Researcher: What is the target?

Modeller: It is a LytTR family DNA-binding domain-containing protein from Bacilli, possibly just one domain of it. The binder is a nanobody.

Researcher: The target sequence is MQDEIINNLKYCYDSIIKQKKYAKSLFKFSVNSTTYFIDINDILFIESSHIPHLLTLATVDSKYNFYGKISDIDKDYENLYKISRSCLVNPQNIKKIEFNKREIYLKENFVKKFSLSKSKFLKAYQP

The starting nanobody is QVQLQESGGGLVQAGGSLRLSCAASGNTSGTLIMGWYRQAPGKEREFVAAITRGGNTNYADSVKGRFTISRDNAKNTVYLQMNSLKPEDTAVYYCASKLETYWGQGTQVTVSS

This is the structural model for those sequences.
């Protein structure tokens, strides 16, 4: 059962990658005069902080803070999925989904809550 | 961005069948999961079915056994085969993608007695 969920996510990820041609997989943001380019494959999540419009981006080994809107990023980056009003995840880094707790488990032991309204759409991943 | 265009709605008698299509255009990374919702007059929009790119599905209890969701990944198109239609299935049917970020304009399905 858990192997089937992992295989389904893996298949979906491979399909997305094969359909990209010459596409850049970089997430771009700026802090003051510095522009950062982060490999989207390394992104685990982007989420709101307690400071309005200040977002936290987490990779496997680093965190960054920058100003932006979750809704804009959701529309600008098709490989980052909005799981709640405050959080985007990269689906390739999902390890499991716990529907009873509304939790998505990511690499590096991060756990993020998803909105109840997303449950039925996400349940297509259940074996 | 992903644009969604539904087609295939219409008028059908109870017990009949209808096949809806939803063509997606734009970046296919946004079509990892696609689904159908419906909204009858005076009611809240409700989930009908969803399908992953790998073919896994989820259905609302009210349509299980009567509706089948499928997709053609090469055409970026999702289908809803609706059999044994009832007057209660009358609604505008909406296609959705990227966890409800994108919606089509909807297609009317009317099931007469």
């Amino acid at each position: 059962m858990q192997d089937e969920i992992i295989n389904n996510l893996k298949y979906c990820y491979d399909s997305i990658i094969k359909q990209k041609k010459y596409a850049k997989s970089l997430f771009k943001f700026s802090v003051n005069s510095t522009t950062y380019f982060i490999d989207i494959n390394d992104i685990l999540f982007i989420e709101s902080s307690h400071i309005p419009h200040l977002l936290t981006l987490a990779t496997v080994d680093s965190k960054y803070n920058f100003y932006g809107k979750i809704s804009d990023i959701d529309k600008d980056y098709e490989n980052l999925y909005k799981i709640s009003r405050s959080c985007l995840v990269n689906p390739q880094n999902i390890k499991k989904i716990e529907f009873n707790k509304r939790e998505i488990y990511l690499k590096e032991n991060f756990v993020k809550k998803f909105s109840l309204s997303k449950s039925k759409f996400l349940k297509a991943y259940q074996p | 961005q992903v644009q969604l265009q539904e087609s295939g709605g219409g008028l059908v008698q109870a017990g009949g069948s209808l096949r809806l299509s939803c063509a997606a255009s734009g970046n296919t990374s946004g079509t990892l999961i696609m689904g159908w919702y419906r909204q009858a007059p005076g009611k809240e929009r409700e989930f009908v079915a969803a399908i992953t790119r790998g073919g896994n599905t989820n259905y609302a209890d009210s349509v299980k056994g009567r509706f089948t969701i499928s997709r053609d990944n090469a055409k970026n198109t999702v289908y809803l085969q609706m059999n044994s239609l009832k007057p209660e299935d009358t609604a505008v049917y909406y296609c959705a993608s990227k966890l409800e970020t994108y919606w089509g304009q909807g297609t009317q399905v009317t099931v007469s007695s």

Where do they meet?

Modeller: The site includes an acidic stretch around target D74 and E78, a strand carrying Y81, and a helix and tail from S117 to Q126, with F121 and Y125 offering aromatic surface. Nanobody positions are counted sequentially, without an antibody numbering scheme. All structures and binding outcomes here are computed, and none is measured.

Researcher: The starting design is our first template. Would the T52M variant bind weaker or stronger?

Modeller: Stronger, the prediction says. In CDR2, threonine lies against target A124 and Y125, while methionine reaches Y125 and Q126. Binder N56 also gains a hydrogen bond to the backbone of target A124. The longer, flexible side chain probably suits the target's tail. This variant becomes the template.

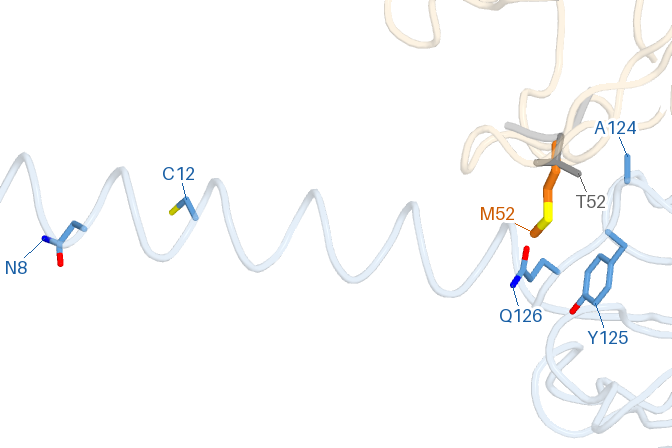
T52M near target A124, Y125 and Q126, with the old side chain gray, the new one orange and target residues blue. Each close-up shows one of several predicted models, with close polar atoms joined by dashes; the text follows the consensus of the predictions, so the two can differ.

Researcher: How should M52L with S97L rank against the template?

Modeller: Far below it, with no reliable pose predicted. The template's M52 rests on target Y125 and Q126, and its S97, in CDR3, only grazes F121. Either leucine might fit badly, but the two cannot be separated. We keep the template.

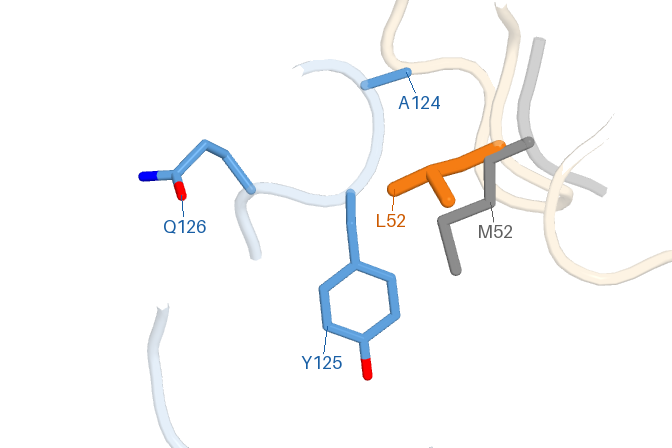
M52L beside target A124, Y125 and Q126.

Researcher: If we introduce N56Y, should we expect improvement?

Modeller: No, expect a large decline. This CDR2 asparagine hydrogen-bonds to the backbone of target A124 and touches both A124 and Q126. Tyrosine retains only the Q126 contact. A short amide seems better placed to meet that backbone than a bulky ring, so N56 stays.

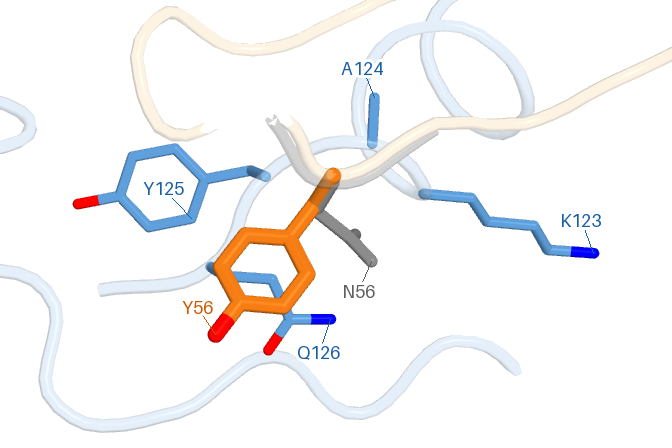
N56Y next to target A124 and Q126.

Researcher: Would T57I with A96V bind weaker or stronger?

Modeller: Stronger, in the model. In CDR3, alanine hardly reaches target F121, whereas valine packs against it. Position 57, in CDR2, stays peripheral: threonine brushes target K123 and A124, isoleucine only A124. Better nonpolar cover for F121 is a plausible reason, though neither change is tested alone. Both enter the template.

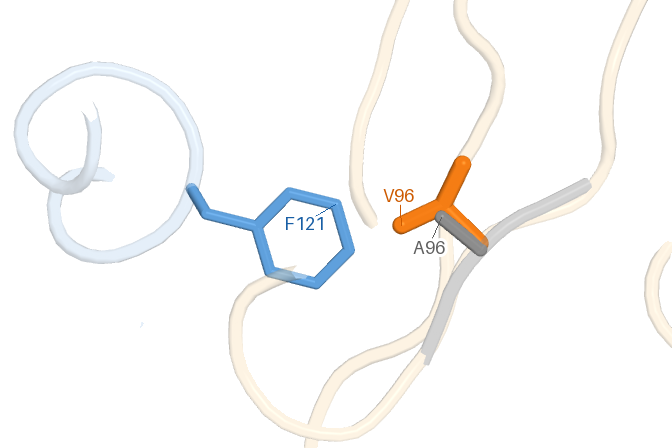
A96V facing target F121.

Researcher: Where does M52T with N56S rank?

Modeller: Below the template in predicted binding. Threonine returns to target A124 and Y125, giving up Q126. Serine loses the asparagine's hydrogen bond to the A124 backbone and scarcely touches that residue. Both shorter side chains appear to loosen the hold on the tail, in unknown shares. Neither is kept.

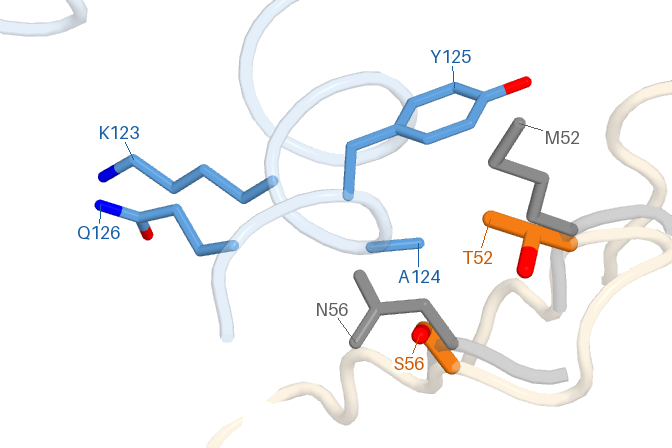
M52T and N56S along target K123 to Q126.

Researcher: Should I33L with E100G improve the binder?

Modeller: Yes, improvement is expected. In CDR1, leucine keeps isoleucine's contacts with target F121 and Y125 and adds A124. In CDR3, glycine gives up the glutamate's salt bridge to target K118 and makes no lasting contact. That bridge is apparently dispensable here, but the gain could come from leucine's shape, glycine's flexibility or both. The pair joins the template.

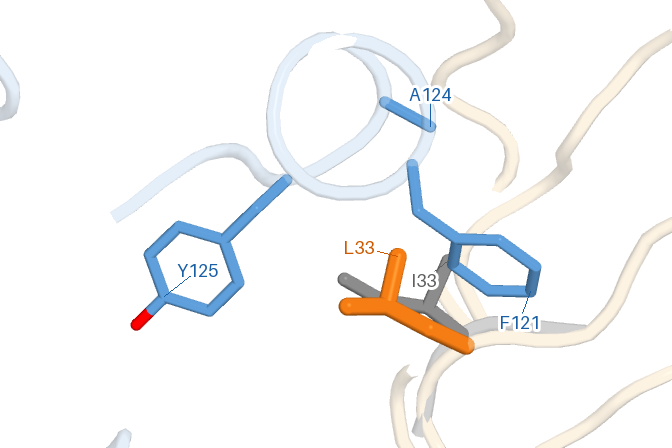
I33L among target F121, A124 and Y125.

Researcher: Is N27Y with N58Q weaker or stronger?

Modeller: Much weaker, as modelled. CDR1 position 27 touches target E78 either way. In CDR2, glutamine still lies against target K123 and A124 but loses the asparagine's hydrogen bond to the K120 backbone, perhaps because its amide sits one carbon farther out. Binder Q1 and S29 also rearrange their contacts around target E78, so the cause is uncertain. The template stands.

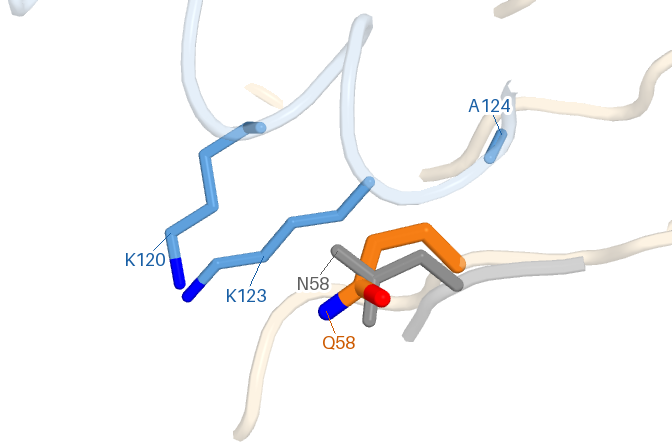
N58Q near target K120, K123 and A124.

Researcher: How does L33F with L99P rank?

Modeller: Far below the template, and the prediction finds no convincing pose. Binder L99, in CDR3, normally nestles among target Y81, K118, F121 and L122, with a backbone hydrogen bond to K118. Proline has no backbone NH and constrains the loop, while phenylalanine may crowd the space L33 occupies by target F121 and Y125. Either could be responsible, and both are dropped.

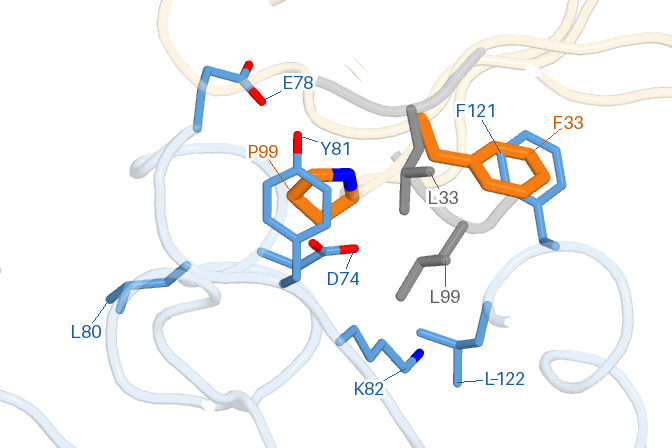
L99P and L33F laid onto the earlier design's pose, near target Y81, F121 and L122.

Researcher: Should we expect a gain from G30W with L99I?

Modeller: No, a steep decline is predicted. Tryptophan in CDR1 only skims the target, as glycine does. Isoleucine keeps the leucine's contacts and adds target I83, so local contacts do not explain the result. Elsewhere, binder Q1 and S29 lose contacts with target E78, which may reflect a disturbed CDR1. We keep neither change.

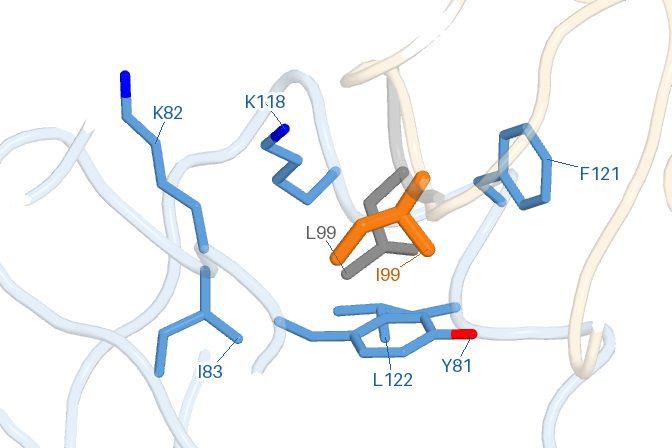
L99I among target Y81, I83, K118, F121 and L122.

Researcher: Would G35Q with T101D bind weaker or stronger?

Modeller: Far weaker, by prediction. Glutamine, replacing a CDR1 glycine that just reaches target F121, packs against F121 and A124 and hydrogen-bonds to the F121 backbone. In CDR3, aspartate trades threonine's hydrogen bond to target D74 for a like charge beside it, though it gains a salt bridge to K118. The whole pose shifts. Repulsion, crowding or both may outweigh the new bonds, and the template is unchanged.

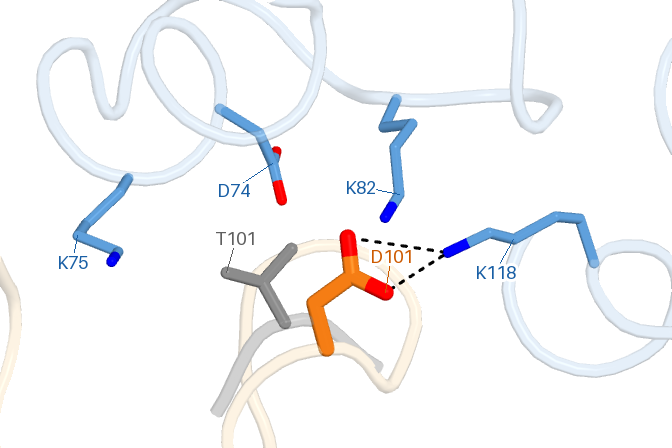
T101D near target D74, K75 and K118.

Researcher: Where should T31V with L99Q be ranked?

Modeller: Far below the template, with no dependable pose computed. Binder T31, in CDR1, has only a glancing contact with target Y81. Glutamine at 99 would put a polar amide among target Y81, F121 and L122, which makes it the likelier cause, though this is not isolated. Both are discarded.

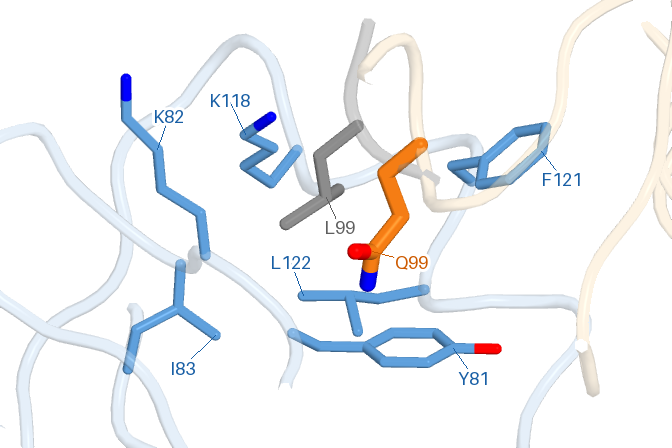
L99Q amid target Y81, K118, F121 and L122.

Researcher: If we introduce M34Y, should the binder improve?

Modeller: No, expect a decline. Both side chains have little contact with target F121, but binder S29 loses its contacts with target E78 and N79 and its backbone hydrogen bond to Y81. Position 34 usually points into a nanobody's core, so tyrosine may displace CDR1 from within. M34 stays.

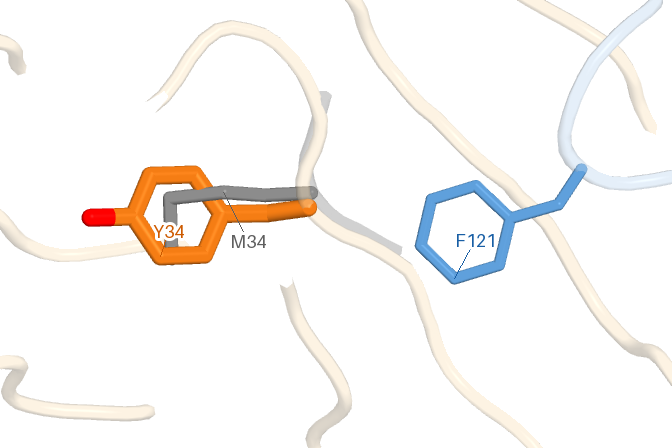
M34Y near target F121.

Researcher: Does M52V with L99V bind weaker or stronger?

Modeller: Much weaker, according to the prediction. Valine at 52 touches target A124 and Y125, as threonine does, and misses Q126. Valine at 99 keeps all the leucine's partners, although its smaller side chain may fill the space less well. Binder Q1 and S29 again lose contacts with target E78. No single cause emerges, and the template holds.

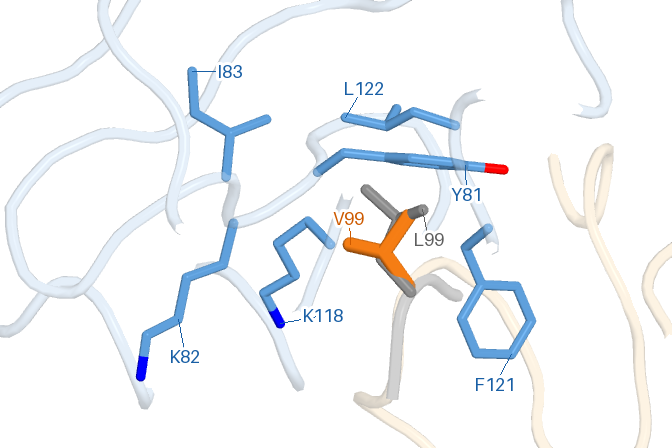
L99V surrounded by target Y81, K118, F121 and L122.

Researcher: How should L33V with M34G rank?

Modeller: Far below the template, with no trustworthy pose predicted. Valine would shorten the side chain that covers target F121, A124 and Y125, and glycine would remove likely core support for CDR1. Either loss could matter, so neither change is carried forward.

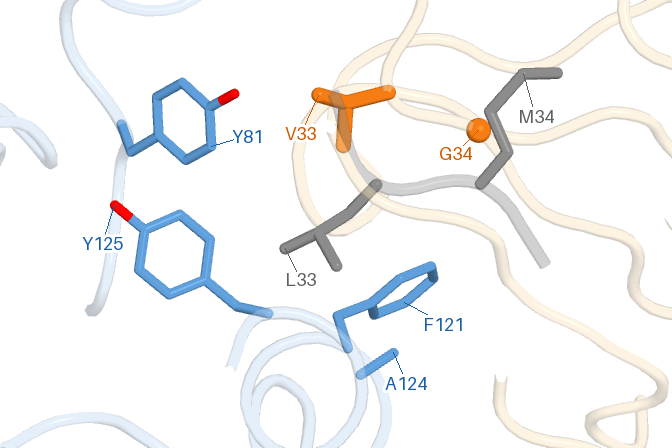
L33V and M34G near target F121, A124 and Y125.

Researcher: Should G35R improve binding?

Modeller: No, expect a severe decline, and the model cannot place the binder with confidence. The glycine sits at the edge of contact with target F121. Arginine would bring bulk and charge to that ring, with positive K118 nearby. Together with the glutamine variant, this suggests there is little room here. G35 stays.

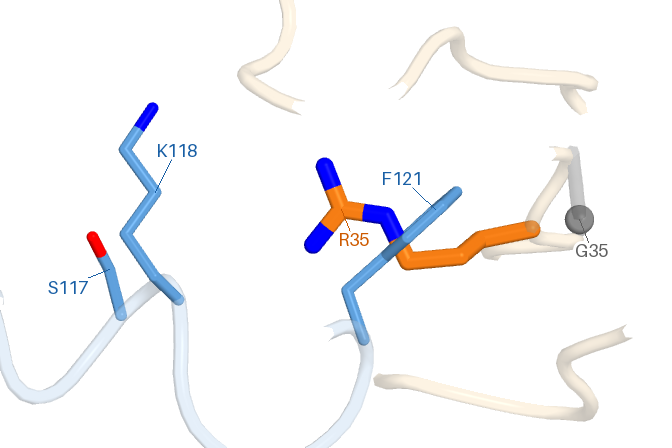
G35R laid onto the earlier design's pose, by target S117, K118 and F121.

Researcher: Would A50M be weaker or stronger?

Modeller: Far weaker, as computed. Both alanine and methionine at this CDR2 position touch target F121. With methionine, however, binder L32 loses its backbone hydrogen bond to target Y81, L33 loses contact with target Y125, and N56 loses its bond to target A124. The extra bulk probably props the surfaces apart. The template keeps alanine.

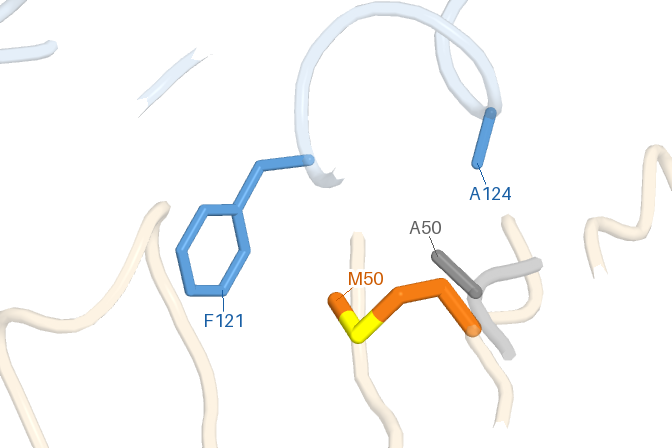
A50M beside target F121 and A124.

Researcher: How does A50M with K98M rank?

Modeller: Far below the template in the prediction, without a credible pose. Binder K98, in CDR3, normally hydrogen-bonds to the backbones of target D74, Y77 and L80 and forms salt bridges with D74 and E78. Methionine's side chain can do neither. A50M alone already fares badly but retains a pose, which hints that the lysine helps anchor the complex. Neither change is kept.

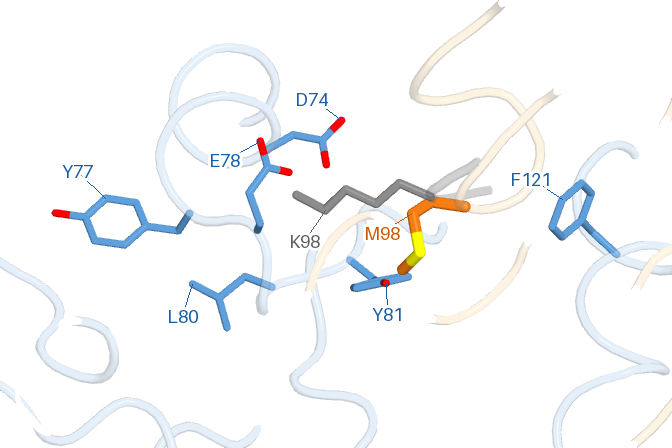
K98M laid onto the earlier design's pose, near target D74, Y77, E78 and L80.

Researcher: Which design is best overall?

Modeller: The template carrying I33L, T52M, T57I, A96V and E100G. It is predicted to bind far better than the starting design, with a confidently modelled interface.

Its sequence is QVQLQESGGGLVQAGGSLRLSCAASGNTSGTLLMGWYRQAPGKEREFVAAIMRGGNINYADSVKGRFTISRDNAKNTVYLQMNSLKPEDTAVYYCVSKLGTYWGQGTQVTVSS

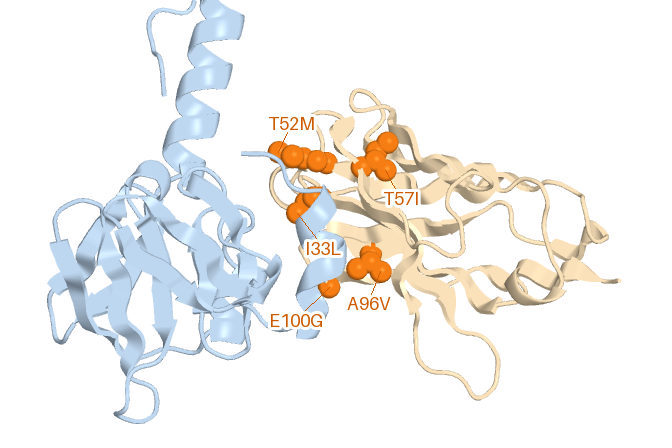
The final complex, with the target pale blue, the binder pale orange and side chains that differ from the start as orange spheres.

Researcher: What does this target want from a binder?

Modeller: The predictions favor closely fitted nonpolar side chains around target Y81, F121 and Y125: binder L32, L33, V96 and L99, beside framework Y37, with small residues at 35 and 50. At the acidic stretch, they favor lysine at 98 and the neutral hydrogen-bonding groups of T101 and Y102. Along the end of the helix and the tail, they favor flexible M52 and the short amides of N56 and N58, which meet the target's backbone.

They disfavor bulk at binder positions 34, 35, 50 and 56. Replacing L99 or placing an acid beside target D74 also looks risky, though that evidence comes only from paired changes. An added contact brings no assured gain in predicted binding when the rest of the interface shifts to make room for it.